Side-chain swaps in a nanobody against an Arm DNA-binding domain-containing protein

The nanobody covers a stretch of β-sheet, a neighbouring loop and parts of the adjacent helices on its target, an Arm DNA-binding domain-containing protein from Gammaproteobacteria. All structures and binding effects described here are inferred by computation, and none is an experimental observation.

Target sequence: MQKSFRFTNSSIKALPANTDTKSTELEVSDTEVIGLKCLSGRTGNKRFLLRYTFHGTKKSISIGRFPEIDVGTARQIARRHKEAIALGNDPKAERDNYRAMPTLSEFFHLTYVPFIKRHKKS

Starting nanobody: EVQLVESGGGVVQPGGSLRLSCAASGFTSHNDNEYWYRQAAGIERELIASIYVFNFTSYVDSVKGRFTISRDNSENTMYLQMNSLRAEDTGLYYCARIPVAVIFTSQNEDGGDEYWGQGTLVTVSS

This is the structural model for those sequences.
């Protein structure tokens, strides 16, 4: 099967489930947006991600599941990430930076209470 | 504890409007992929609206132009504005969030877990 082609909603819908016992997902690449991938699992569930390189390190960032997100929207998101990379910003760091800090109570319980329990007897 | 709680459902006449809310708590992430689904009696749960990073949105054809998904990250709340309601819009409406994660080798790069609310009932009567 060709693993690099111009994505369409029809071609992604027709992408077969992964039957290869040596890999968990079938991966195909878009020729229109370089780095945009679609992964098909054992049940034929499909998802998009962007593979990229930042400061010499190969990384990937998840975009969404097909058909919940279609090819057109997946490309728009991938392009926005590639713009950030071109400006020197790592999309992974930007997404991780948007993660909420725990509340003061959550931070206390996630960090301080386990720390006290672990080190109280030392 | 992570929670999604829908509100704003009720009974409305055809042509009316409702605004649903999905309040999220306990999540350590923002700008996750967020979704509205609905389920009518005897029918499989249907995705109707999605919101993604950079506020890209997607809708099924049956609600395009009538429903608008949005979110307020400062209140950690997602909304569904429903206008021009029809009898076929009657059903139980669920919000869902799928955390977005970056992993190099995992089978599931969306963080593994789907989170769902309990649902809010919308009845378009007449």

Numbering is sequential along each chain and follows no antibody scheme. In the starting model, CDR2 lies against the helix bearing target I77 and R80, CDR1 and framework residues surround target E68, and CDR3 runs along target S60 to R65. Every swap is made in the nanobody, and each candidate is compared with the baseline, the best design so far.

1. S50N, A101Y and Q107N together are expected to reduce affinity greatly. In the baseline, S50 in CDR2 grazes target E68, A101 in CDR3 grazes target S62 and R95, and Q107 has no stable partner. The candidate cannot be placed reliably on the target. A tyrosine may be too bulky for the alanine's place, although no swap is isolated here.

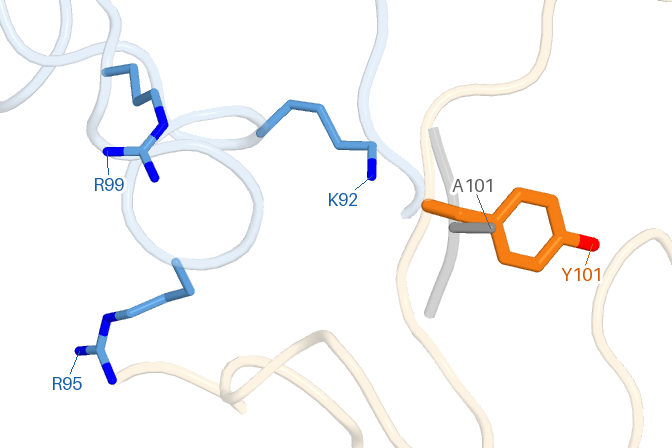
A101Y is shown near target K92, R95 and R99, with the old side chain gray, the new one orange and target residues blue. Each close-up shows one of several predicted models, with close polar atoms joined by dashes; the text goes by what most predictions agree on, which may be fewer bonds.

2. With H30P, F56R and Q107T, the nanobody is a far poorer predicted binder. H30 in CDR1 originally rests on target Y98, and F56 in CDR2 spreads across target T73, Q76, I77 and R80. No dependable complex emerges after the swaps. Arginine would bring a positive charge close to target R80, and proline could distort CDR1.

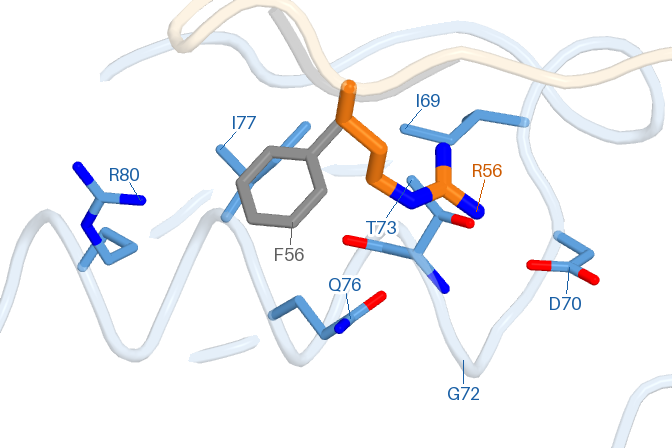
F56R is overlaid on the baseline pose beside target T73, Q76, I77 and R80.

3. The predicted effect of Y52R, I98Q and D110H is strongly negative. Y52 in CDR2 hydrogen-bonds to the backbone of target E68 and I69 and leans on target I69 and I77. In CDR3, I98 lies against target R65, while D110 makes no lasting contact. The new contacts are uncertain, but more polar side chains at 52 and 98 plausibly sacrifice hydrophobic packing.

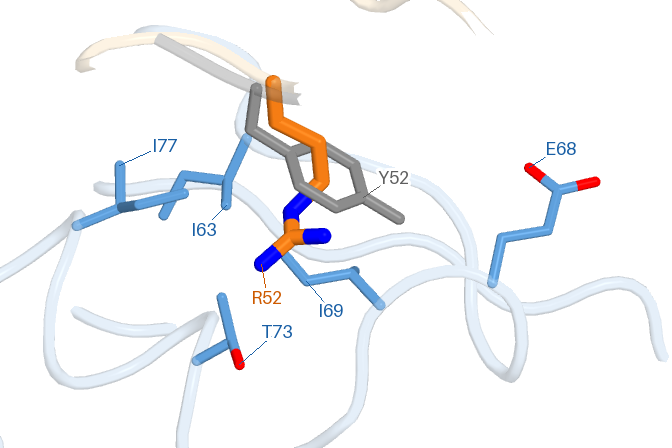
Y52R is overlaid on the baseline pose among target I63, E68, I69, T73 and I77.

4. F54L, F104V and D110N sharply reduce predicted binding. The ring of F54 in CDR2 meets target I77, R80 and H81, whereas F104 in CDR3 only brushes target R51, S60 and K92, and D110 has no regular partner. The candidate's position is unresolved. Smaller aliphatic side chains may fail to cover the surface that the two rings occupy.

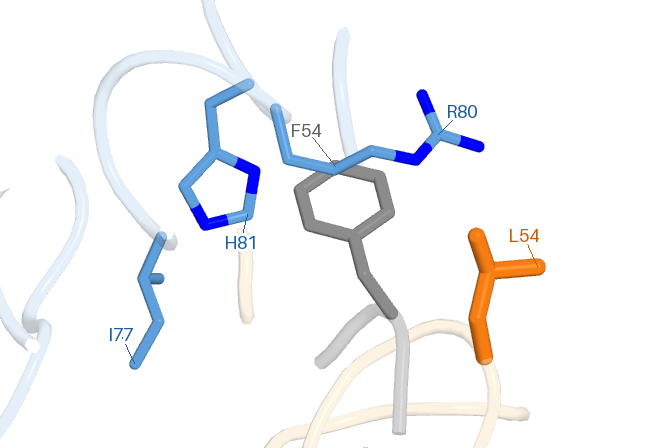
F54L appears with target I77, R80 and H81.

5. The candidate carrying V53F, A101Y and Q107T is a much poorer predicted binder. V53 in CDR2 sits against target I77 in the baseline, where A101 makes only glancing contacts and Q107 none that persist. No clear binding mode remains. Crowding by either new ring is possible, and A101Y also occurs in candidate 1, but neither is tested alone.

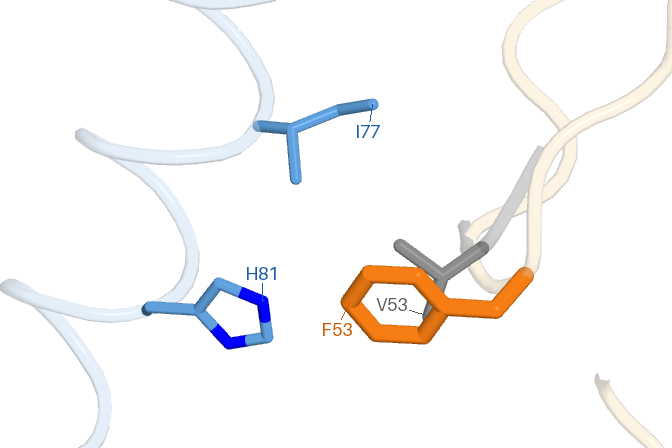
V53F is overlaid on the baseline pose next to target I77 and H81.

6. Y52N, I98D and E109T are expected to cause a large drop in affinity. The swaps remove the tyrosine ring from target I69 and I77, the isoleucine from target R65, and a CDR3 glutamate that touches target L49 and hydrogen-bonds to target S60. The resulting complex is poorly defined. Aspartate could in principle pair with target R65, but any such benefit appears to be outweighed.

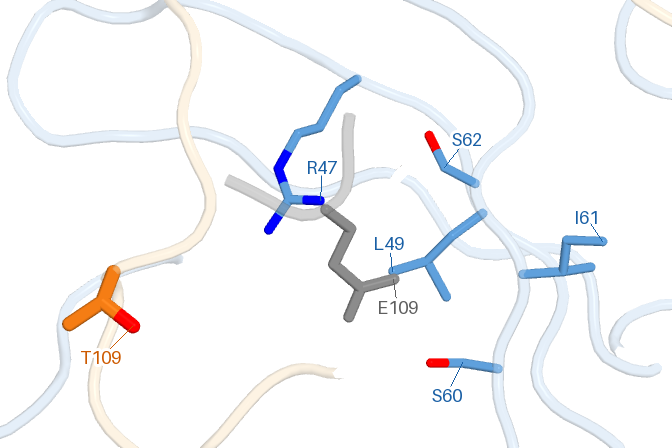
E109T is overlaid on the baseline pose near target R47, L49, S60 and S62.

7. Q107T alone leaves predicted binding essentially unchanged, and the baseline is kept. The glutamine has no steady partner, and the threonine merely skims target T24 and E25. The nanobody shifts, and F56 loses contact with target T73. This tolerance suggests that the losses in candidates 2 and 5 arise from their other swaps.

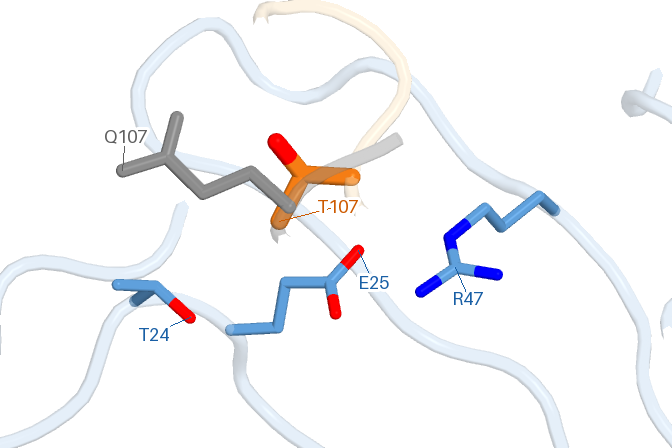
Q107T appears with target T24, E25 and R47.

8. For V100G, the predicted effect is negative. This CDR3 valine rests on target S62, and its backbone hydrogen-bonds to target R95. With glycine, the nanobody has no well-defined placement. Glycine could still form a backbone bond, so lost side-chain packing or a looser loop is the likelier cause.

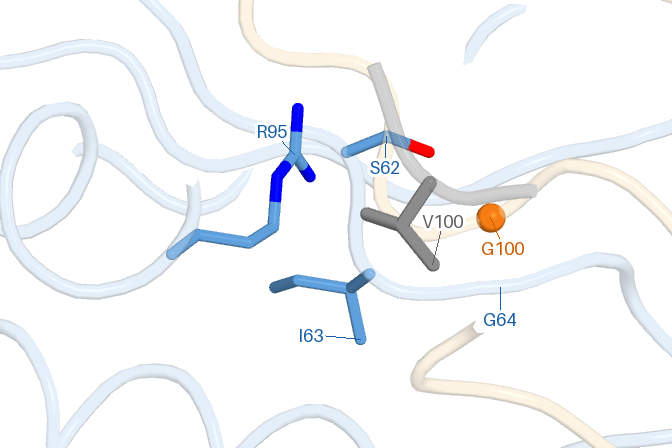
V100G is overlaid on the baseline pose beside target S62, I63, G64 and R95.

9. Predicted binding is greatly reduced by Y35R, F54N and E114W. In the baseline, Y35 in CDR1 lies against target E68, F54 covers target I77, R80 and H81, and E114 in CDR3 forms a salt bridge with target R65. The candidate's contacts cannot be assigned. Tryptophan cannot keep the charge pair, and two packing rings are gone, so several losses may add up.

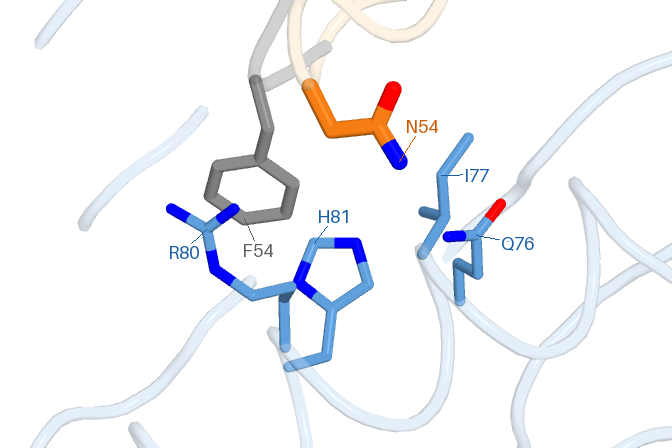
F54N is overlaid on the baseline pose with target Q76, I77, R80 and H81.

10. I103Y is expected to enhance affinity and is carried into the new baseline. Where the isoleucine only grazes target S60, the tyrosine forms a backbone-to-backbone hydrogen bond with it. The nanobody shifts, and A101 gains a similar bond with target S62 as V100 loses its packing there. CDR3 thus pairs with the target strand much as in a β-sheet. Because these are main-chain bonds, tyrosine probably acts indirectly, through the way the loop settles.

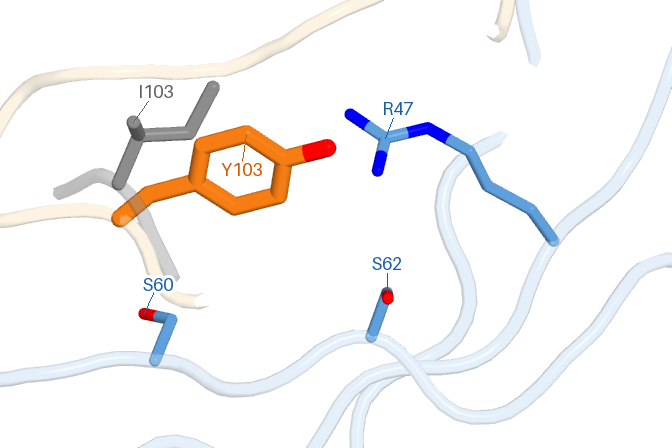
I103Y appears with target R47, S60 and S62.

11. Y115P gives a far poorer predicted binder. The tyrosine, at the end of CDR3, makes only marginal contact with target K117, yet the proline variant cannot be positioned with confidence. That contact hardly explains the loss. Proline lacks an amide hydrogen and restricts the backbone, so it may disturb the base of the loop.

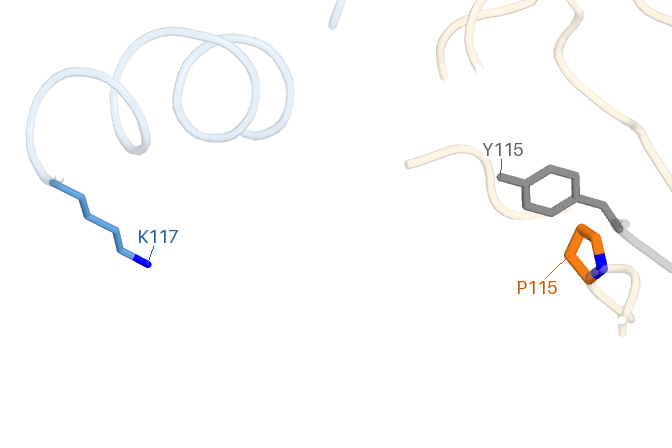
Y115P is shown beside target K117.

12. F56N has a strongly negative predicted effect. Phenylalanine spans target T73, Q76, I77 and R80, and with asparagine no reliable arrangement is found. This single swap shows that position 56 matters in the model, presumably because a small polar amide cannot replace a broad nonpolar ring on the helix.

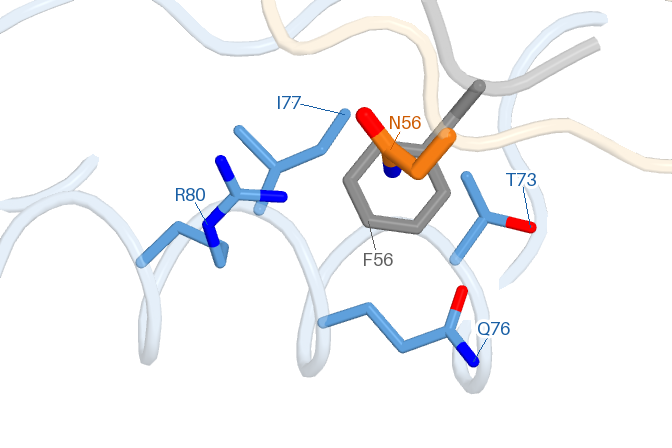
F56N appears with target T73, Q76, I77 and R80.

13. Combining S50E, V100I and G111A is expected to reduce affinity severely. In this baseline, S50 lightly touches target E68, V100 packs against target I61 and R95 and keeps its backbone bond to the latter, and G111 has no consistent partner. The new geometry is uncertain. Repulsion between E50 and target E68 is plausible, as is crowding or strain in CDR3.

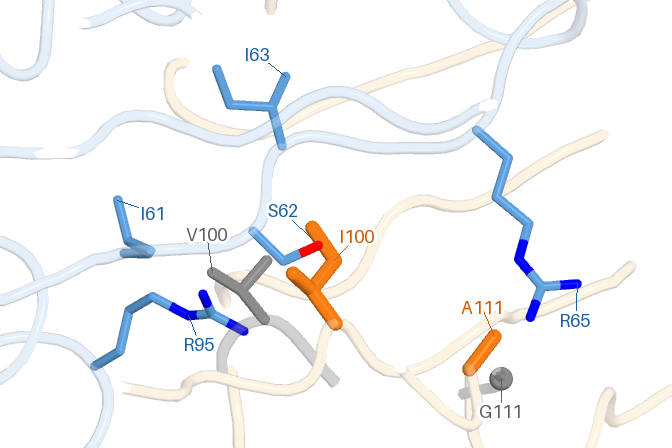
V100I and G111A are shown with target I61, S62, I63, R65 and R95.

14. With T28I, E109W and D113I, predicted binding is greatly improved, and all three swaps join the baseline. W109 keeps the glutamate's backbone hydrogen bond to target R47 and adds packing on target S62. In CDR1, position 28 trades a faint contact with target L110 for equally faint ones with target N97 and A100. D113 in CDR3 rests on target K117, whereas I113 has no stable contact. As the nanobody shifts, Y35 gains a hydrogen bond to target E68 and F54 leaves target I77. A broad indole covering the strand is a reasonable explanation, but the gain cannot be assigned to one swap.

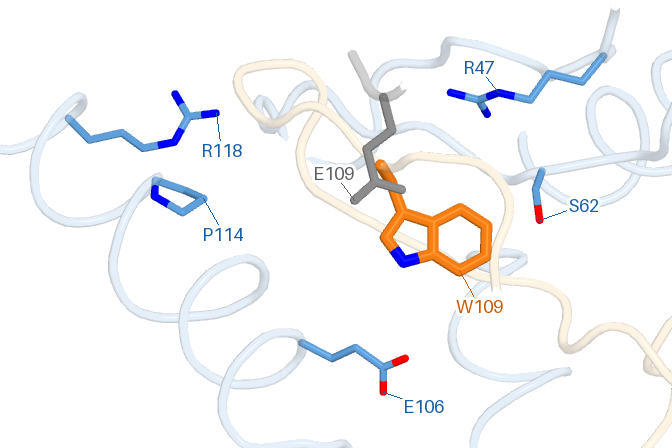
E109W appears with target R47, S62, E106, P114 and R118.

15. The predicted effect of H30D is roughly neutral, and the swap is not retained. The backbone of H30 hydrogen-bonds to target R95, while aspartate holds no steady contact. In the shifted complex, Y35 loses its packing and Y37 its hydrogen bond at target E68, but F54 regains target I77 and nanobody S58 bonds to the backbone of target E68. These changes may offset one another.

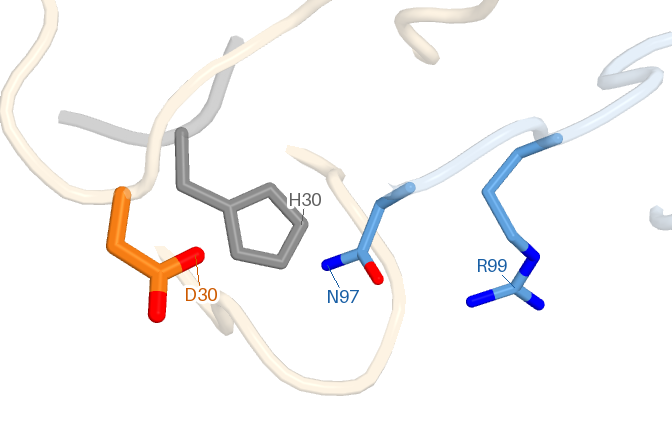
H30D is shown near target N97 and R99.

16. F27Y, D32N and F56L make a much poorer predicted binder. In CDR1, Y27 settles against target R99, which the phenylalanine only brushes, but N32 loses the aspartate's salt bridge to target R95. L56 reaches only target Q76, whereas F56 also covers target I77 and R80. The nanobody moves, and Y35 loses its hydrogen bond to target E68. Lost charge pairing and reduced helix coverage may both contribute, the latter in keeping with candidate 12.

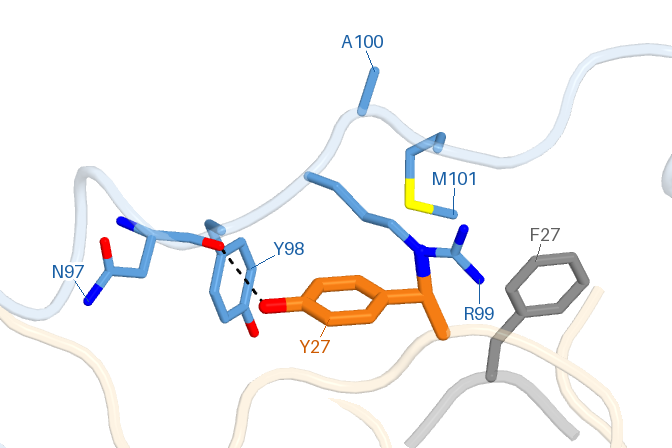
F27Y appears with target N97, Y98, R99, A100 and M101.

Candidate 14 ranks highest in the series. It carries T28I, I103Y, E109W and D113I, is a far better predicted binder than the start, and has a confidently modelled interface.

Its sequence: EVQLVESGGGVVQPGGSLRLSCAASGFISHNDNEYWYRQAAGIERELIASIYVFNFTSYVDSVKGRFTISRDNSENTMYLQMNSLRAEDTGLYYCARIPVAVYFTSQNWDGGIEYWGQGTLVTVSS

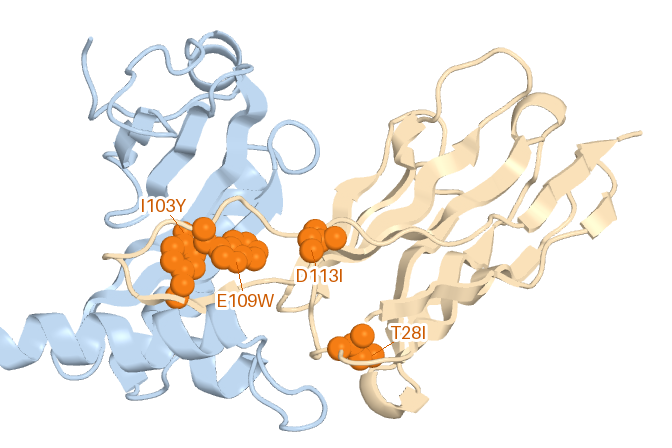
The whole final complex is shown with the target pale blue, the nanobody pale orange and the side chains that differ from the start as orange spheres.

Against this target, the predictions favor a CDR3 that pairs with the exposed strand, with the backbones of A101, Y103 and T105 bonding to those of target S62, S60 and K58. They prefer valine to glycine at 100 and tyrosine to isoleucine at 103, while W109 is supported only as part of a group. On the helix bearing target I77 and R80, they favor a hydrophobic, largely aromatic CDR2 made of Y52, V53, F54 and F56, with the most direct evidence for F56. Polar partners complete the best model: Y35 and Y37 hydrogen-bond to target E68, D32 pairs with target R95, and E114 pairs with target R65, on which I98 also rests.

The predictions argue against a small polar residue at 56 and proline at 115. Less certainly, because the swaps come in groups, they disfavor bulky rings at 53 or 101, loss of the rings at 52 or 54, and removal of the acids at 32 or 114. Threonine at 107 and aspartate at 30 are tolerated with no predicted benefit.